# Nanobody substitutions against a Cryptococcus AA1-like domain-containing protein

The nanobody covers one face of a helix on the Cryptococcus AA1-like domain-containing protein, along with the following loop and parts of a strand and a second helix.

Target sequence: MFKSATVLATLALIVSPVLAADYRVLVNKPDCQTVDQFKFNYETLCPVFDVGSPNTYKGVLFEAGDFSGANNATQARVYCTWTNATDGSTYTLSDDVAISLGGSKA

Starting nanobody: QLQLVESGGGLVQAGGSLRLSCTASGSAVGMGWFRQGPGKEREFVASINLKVGITYYVDSVKGRFTISRDNAKNTLYLQMNSLKSEDTAVYYCAALTYARGIYTFHWGKGTRVTVSS

Structure prediction before any mutation:
């Protein structure tokens, strides 16, 4: 849910520009997991990663491979986003989830 | 350690239904189903986060398959409706567990589903 449909823009076009930040980061898959295992683990863990805090899960994405379309077996573009309960802002746990599963920042 | 025991596989006509079961020997953060069709790599099918109840499905099964659990029996189900020949595969139960600061992925042994036309 990164898209907000807005009826009005200050520009003359009726297109509502949804400029959702691209929260995707590149991570390395842990060697002992297949990409599908890593996807399952990432998508399972993200929604509960910060439980116990007052913050709320917002969204998760996992796409195999790097931003150039290579390394589909060893890397993934991911995000894990949560909402800060105090100010409503989005923050990310994208690298943290991967690291907790035995992966790493790319 | 964690044991995952699948059942419910079999032969079914296209358009038919089948329910897979997976009994886990312990608790998990999430559970799900993968499948491996003839000559194909194992692929994700569906999952459920056991703490918060969020479900995920691969697009090809959305609207046809439903993942659910019975907490009293510690059993995960995959209800498969409107089966197609491309659903033919060995179906594997999977789980993510957390113990002593470590997340561990587990496979079941699989149950075969054959969809005939």
């Amino acid at each position: 849910m990164f898209k907000s449909a807005t009826v009005l823009a200050t520009l003359a076009l009726i297109v509502s520009p949804v400029l959702a930040a691209d929260y995707r980061v590149l991570v390395n898959k842990p060697d002992c997991q297949t990409v599908d295992q890593f996807k399952f683990n990432y998508e399972t863990l993200c929604p509960v990663f910060d439980v116990g805090s007052p913050n709320t899960y917002k969204g998760v994405l996992f796409e195999a491979g790097d931003f150039s379309g290579a390394n589909n077996a060893t890397q993934a573009r991911v995000y894990c986003t949560w909402t800060n309960a105090t100010d409503g802002s989005t923050y990310t746990l994208s690298d943290d989830v991967a690291i907790s599963l035995g992966g790493s920042k790319a | 350690q964690l044991q995952l025991v699948e059942s419910g596989g079999g032969l079914v006509q296209a358009g038919g239904s089948l329910r897979l079961s997976c009994t886990a020997s312990g608790s998990a953060v999430g559970m799900g189903w993968f499948r491996q069709g003839p000559g194909k790599e194992r692929e994700f099918v569906a999952s459920i986060n056991l703490k918060v109840g969020i479900t995920y499905y691969v697009d090809s099964v959305k609207g046809r398959f439903t993942i659910s659990r019975d907490n009293a029996k510690n059993t995960l189900y995959l209800q498969m409706n409107s089966l197609k020949s491309e659903d033919t595969a060995v179906y594997y139960c999977a789980a993510l567990t957390y113990a002593r600061g470590i997340y561990t992925f587990h496979w079941g042994k699989g149950t075969r589903v054959t969809v005939s036309s």

The target's main helix presents D36, Q37, F40, N41, E43, T44 and L45. The loop adds P47 and V48, the strand Y57 and V60, and the second helix S100 and L101. Numbering is sequential along each chain, not an antibody scheme.

All structures and binding effects are computed by a model rather than measured. Each step compares a binder substitution with the baseline, the best design so far.

## 1. S47L

Binder S47 rests against target F40. In the model, S47L appears to impair binding. The variant has no reliable pose, possibly because leucine needs more room than the site offers. Serine stays.

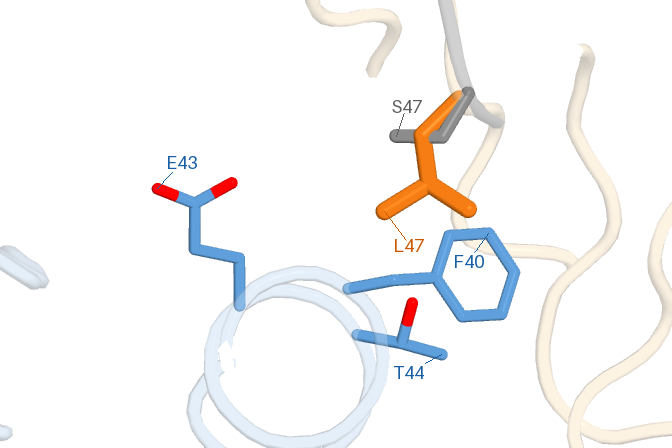
S47L laid onto the baseline pose, with the old side chain gray, the new one orange, and target F40, E43 and T44 blue. The close-ups each come from a single predicted structure, whose polar contacts are dashed; a bond that most other predictions lack is treated as absent in the text.

## 2. F105T

Binder F105 lies against target Q37, F40 and N41. The predicted effect of F105T on binding is favorable, and it enters the baseline. Threonine hydrogen-bonds to target Q37 and N41 and still touches Q37. In this sequence context, pairing a hydroxyl with these amides may outweigh the lost ring packing.

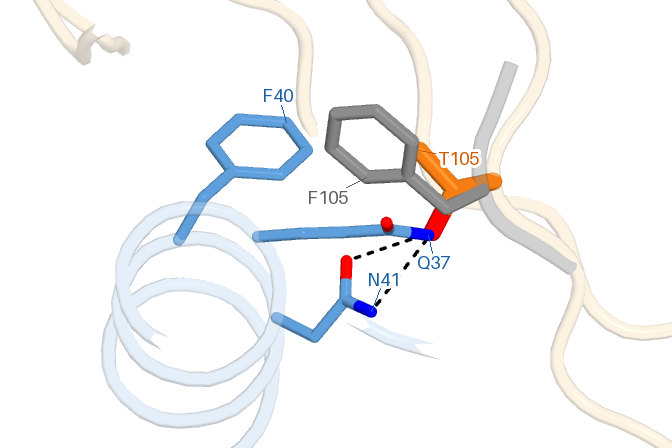
F105T beside target Q37, F40 and N41.

## 3. Y103F

Binder Y103 contacts target L45, S100 and L101. For this binder, Y103F is predicted to hinder binding and is dropped. Phenylalanine keeps target S100 and L101 but loses L45, while contacts around the target loop rearrange. Removing the hydroxyl while keeping the bulky ring may seat the binder less well.

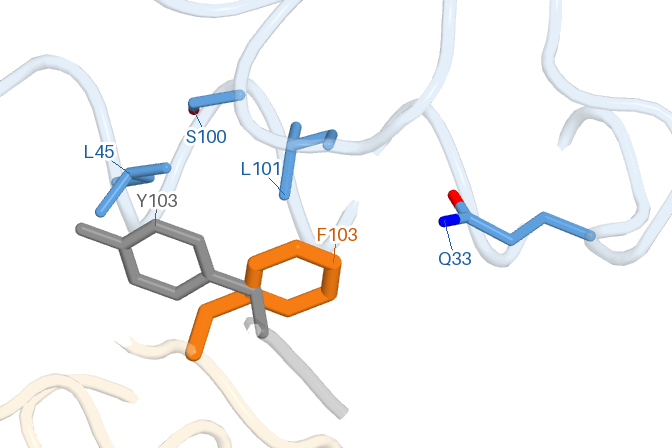
Y103F beside target Q33, L45, S100 and L101.

## 4. S47T

Binder S47, against target F40, gains a methyl group. S47T appears to impair modelled binding severely, so serine stays. Threonine only grazes target T44, and binder T105 loses its packing against target Q37. As with leucine, added bulk probably fits poorly here.

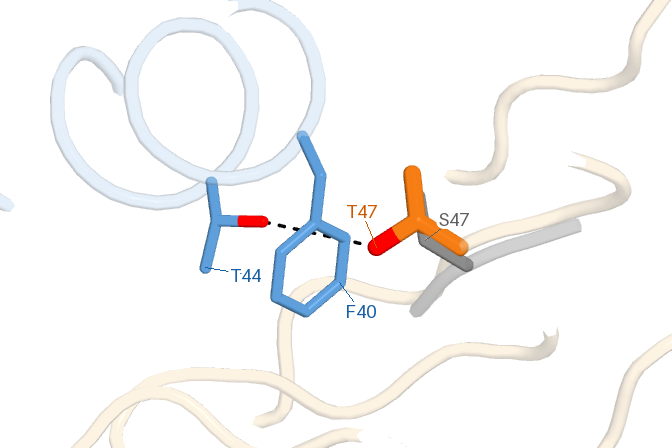
S47T beside target F40 and T44.

## 5. A95V

Binder A95 lightly touches target F40. The computed effect of A95V on binding is strongly detrimental, and alanine stays. Valine's own contact remains marginal. Binder T105 gains target F40, but binder F34 loses target Q37, and binder F44 loses its packing and backbone hydrogen bond with target D36. The branched side chain may displace this end of the interface.

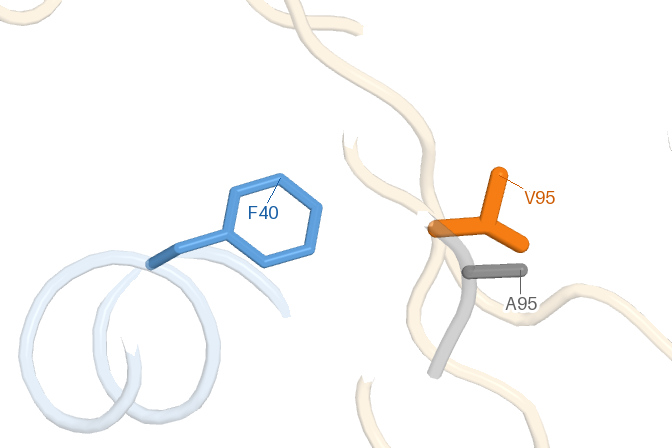
A95V beside target F40.

## 6. I102R

Binder I102 has no consistent target contact. For this binder, I102R is predicted to be about binding-neutral, and the baseline stands. Arginine finds no lasting partner either, which likely explains why its charge matters little.

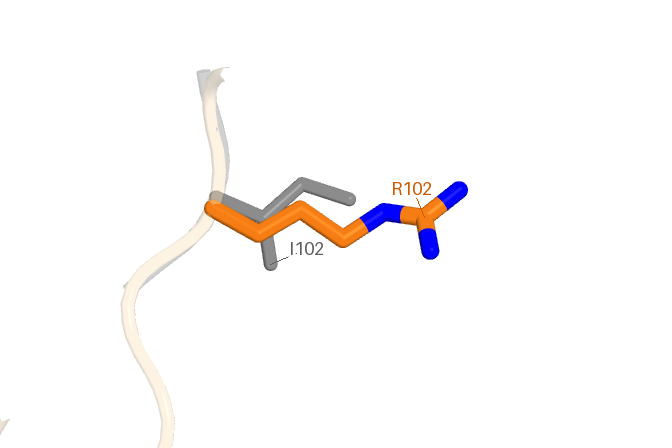
I102R, with no target residue near enough to draw.

## 7. G32F

Binder G32 just brushes target F40. G32F appears to impair predicted binding greatly and is discarded. The model cannot place the variant reliably, suggesting that a ring does not fit where glycine lets the helix approach.

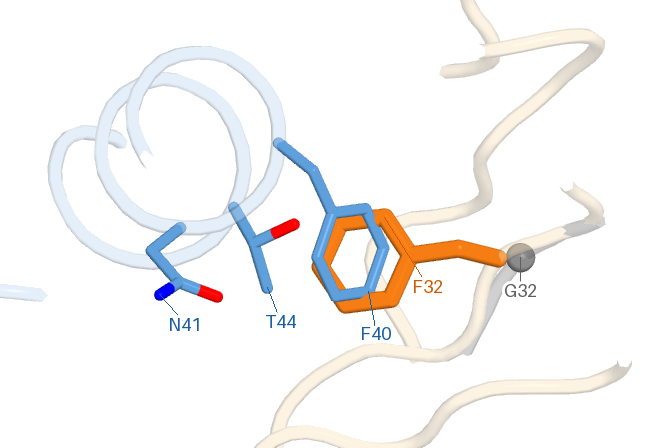
G32F laid onto the baseline pose, beside target F40, N41 and T44.

## 8. L96H

Binder L96 sits against target N41 and T44. The predicted effect of L96H on binding is highly detrimental, so leucine stays. No dependable pose emerges. A rigid, polar ring probably matches this part of the helix less well than an aliphatic chain.

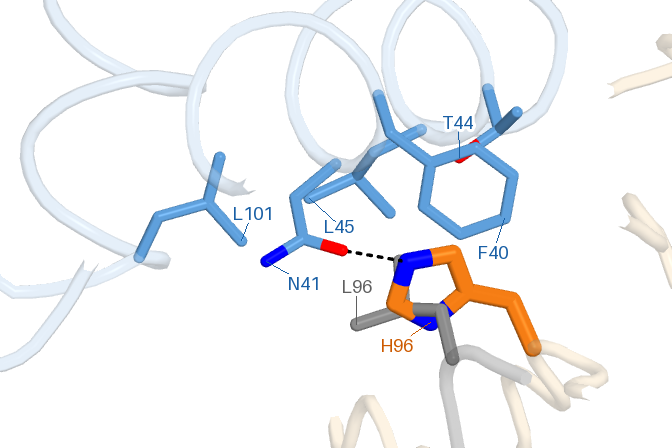
L96H beside target F40, N41, T44, L45 and L101.

## 9. Y103A

Binder Y103 spans target L45, S100 and L101. For this binder, Y103A is predicted to help binding, and it joins F105T in the baseline.

Alanine only skims target L45 and L101, but binder L96 gains target F40 and L45, and binder V29 gains target V48. Binder I54 and Y56 lose target P47 and V60 respectively, and binder T105 loses its hydrogen bond to target Q37. Removing the ring, which Y103F retains, may let the binder settle better on the main helix.

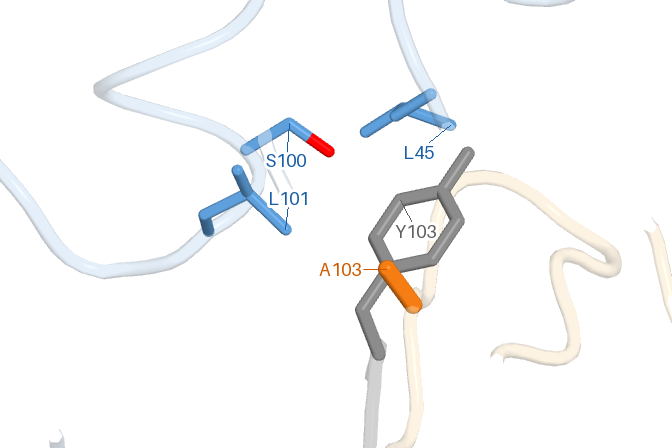
Y103A beside target L45, S100 and L101.

## 10. L96Y

Binder L96 now contacts target F40, N41, T44 and L45. In the model, L96Y appears to impair binding severely and is dropped. The variant's placement is uncertain. Tyrosine may be too long and polar for this site.

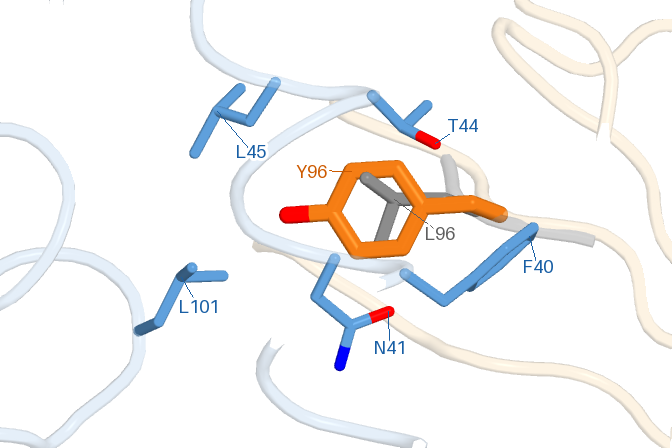
L96Y beside target F40, N41, T44, L45 and L101.

## 11. L96F

Phenylalanine replaces binder L96 against target F40, N41, T44 and L45. The computed effect of L96F on binding is detrimental, and leucine stays. The ring keeps those partners and reaches target L101. Binder N49 gains a hydrogen bond to the backbone of target E43, and binder V52 meets target Y57. These gains do not explain the decline, though the milder penalty than for histidine or tyrosine suggests that polarity matters.

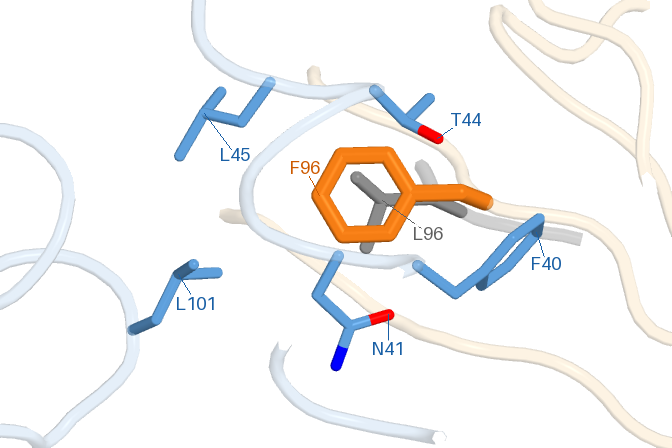
L96F beside target F40, N41, T44, L45 and L101.

## 12. G32M

Binder G32 makes only glancing contact with target F40. For this binder, G32M is predicted to hinder binding greatly, so glycine stays. No reliable pose results. Even a flexible side chain seems too large here.

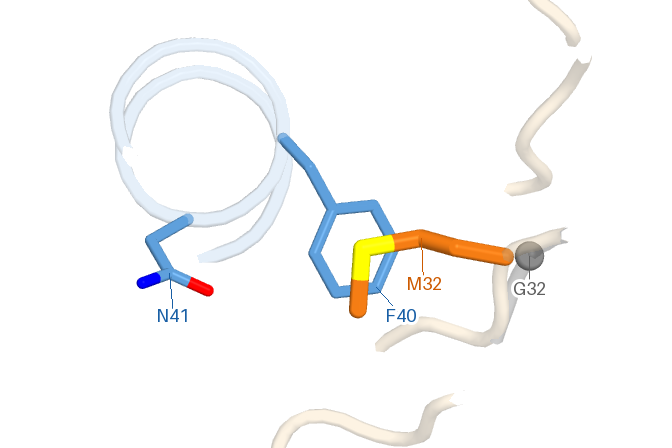
G32M laid onto the baseline pose, beside target F40 and N41.

## 13. T105F

Binder T105, which hydrogen-bonds to target N41, reverts to phenylalanine. T105F appears to improve predicted binding and enters the baseline. The ring covers target Q37 and F40. Binder Y98 gains target V48 and binder A103 settles against target L45, while binder A94 and L96 lose target F40.

The preference is opposite to that in step 2, and the backgrounds differ only at binder position 103. The ring may sit better once the nearby tyrosine is gone.

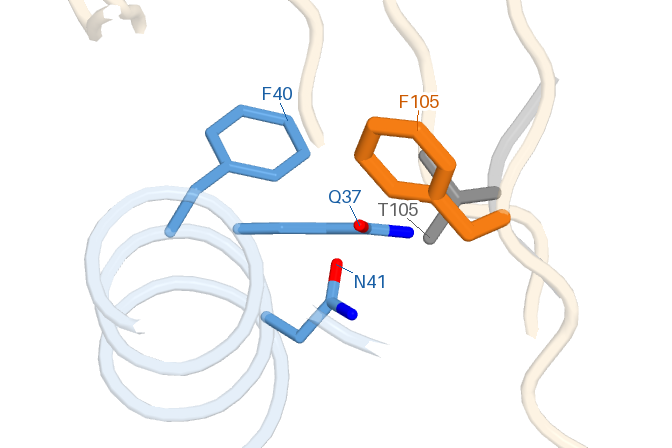
T105F beside target Q37, F40 and N41.

## 14. Y56W

Binder Y56 leans on target E43. The predicted effect of Y56W on binding is roughly neutral, and tyrosine stays. Tryptophan keeps the same contact, so either aromatic face probably serves.

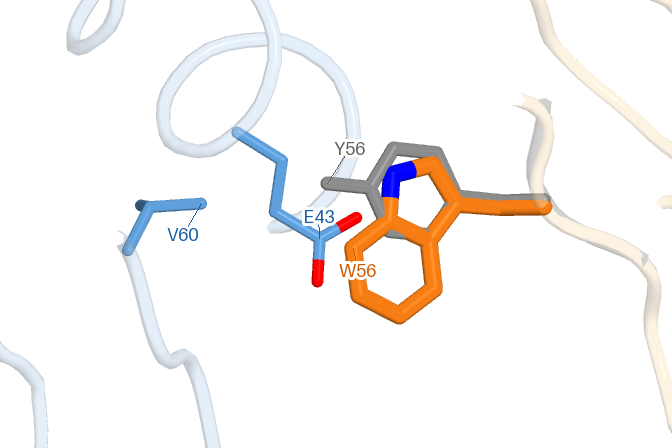
Y56W beside target E43 and V60.

## 15. F105Y

Binder F105 contacts target Q37 and F40. For this binder, F105Y is predicted to hinder binding severely and is discarded. The model finds no dependable pose. Unlike threonine's hydroxyl, one at the tip of a ring may clash or be buried without a partner.

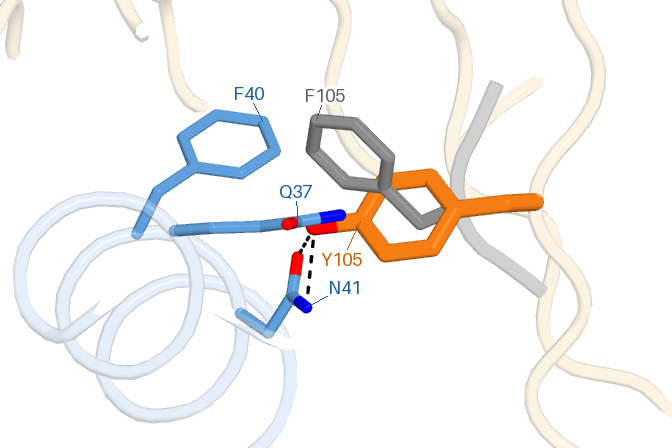
F105Y beside target Q37, F40 and N41.

## 16. I102R

Binder I102 still lacks a stable target contact, now alongside binder A103 and F105. I102R appears to have essentially no effect on modelled binding and is not retained. Arginine again stays unengaged, suggesting that this position lies outside the interface.

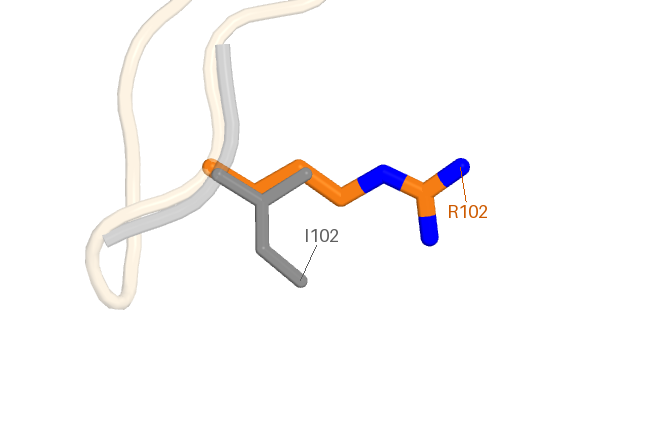
I102R, with no target residue within drawing range.

## 17. L96Y

With F105 restored, binder L96 touches target N41, T44 and L45. The predicted effect of L96Y on binding is strongly detrimental, and the baseline stands. The pose is again unreliable, so tyrosine seems to fit poorly with either residue at binder position 105.

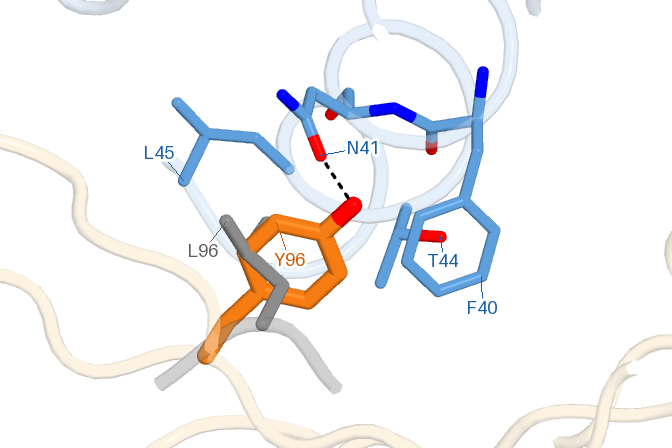
L96Y beside target F40, N41, T44 and L45.

## Final design and target preferences

Best design: QLQLVESGGGLVQAGGSLRLSCTASGSAVGMGWFRQGPGKEREFVASINLKVGITYYVDSVKGRFTISRDNAKNTLYLQMNSLKSEDTAVYYCAALTYARGIATFHWGKGTRVTVSS

This design differs from the start only by Y103A, yet its predicted binding is far better, and its interface is modelled with confidence.

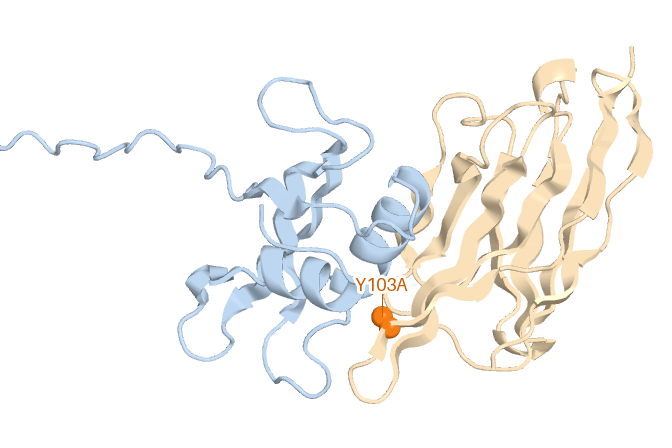
The final complex, with the target pale blue, the binder pale orange and the side chain changed by Y103A as orange spheres.

The predictions favor a close fit along the target's main helix. Binder F34 and F105 cover target Q37 and F40, and binder L96 meets target N41, T44 and L45. Hydrogen bonds join the backbone of binder F44 to target D36, and binder N49 to the backbone of target T44. Binder V29, K51, V52 and Y98 cover the loop, with Y98 hydrogen-bonding to the backbone of target F49, although no substitution tests these loop contacts directly.

On the binder, the model prefers small residues facing target F40 (G32, S47 and A95), aliphatic leucine at 96, and alanine at 103 paired with phenylalanine at 105. Position 56 accepts tyrosine or tryptophan, and 102 accepts isoleucine or arginine. The predictions favor avoiding added bulk at 32, 47 and 95, tyrosine at 105, rings at 103, and rings at 96, especially polar ones.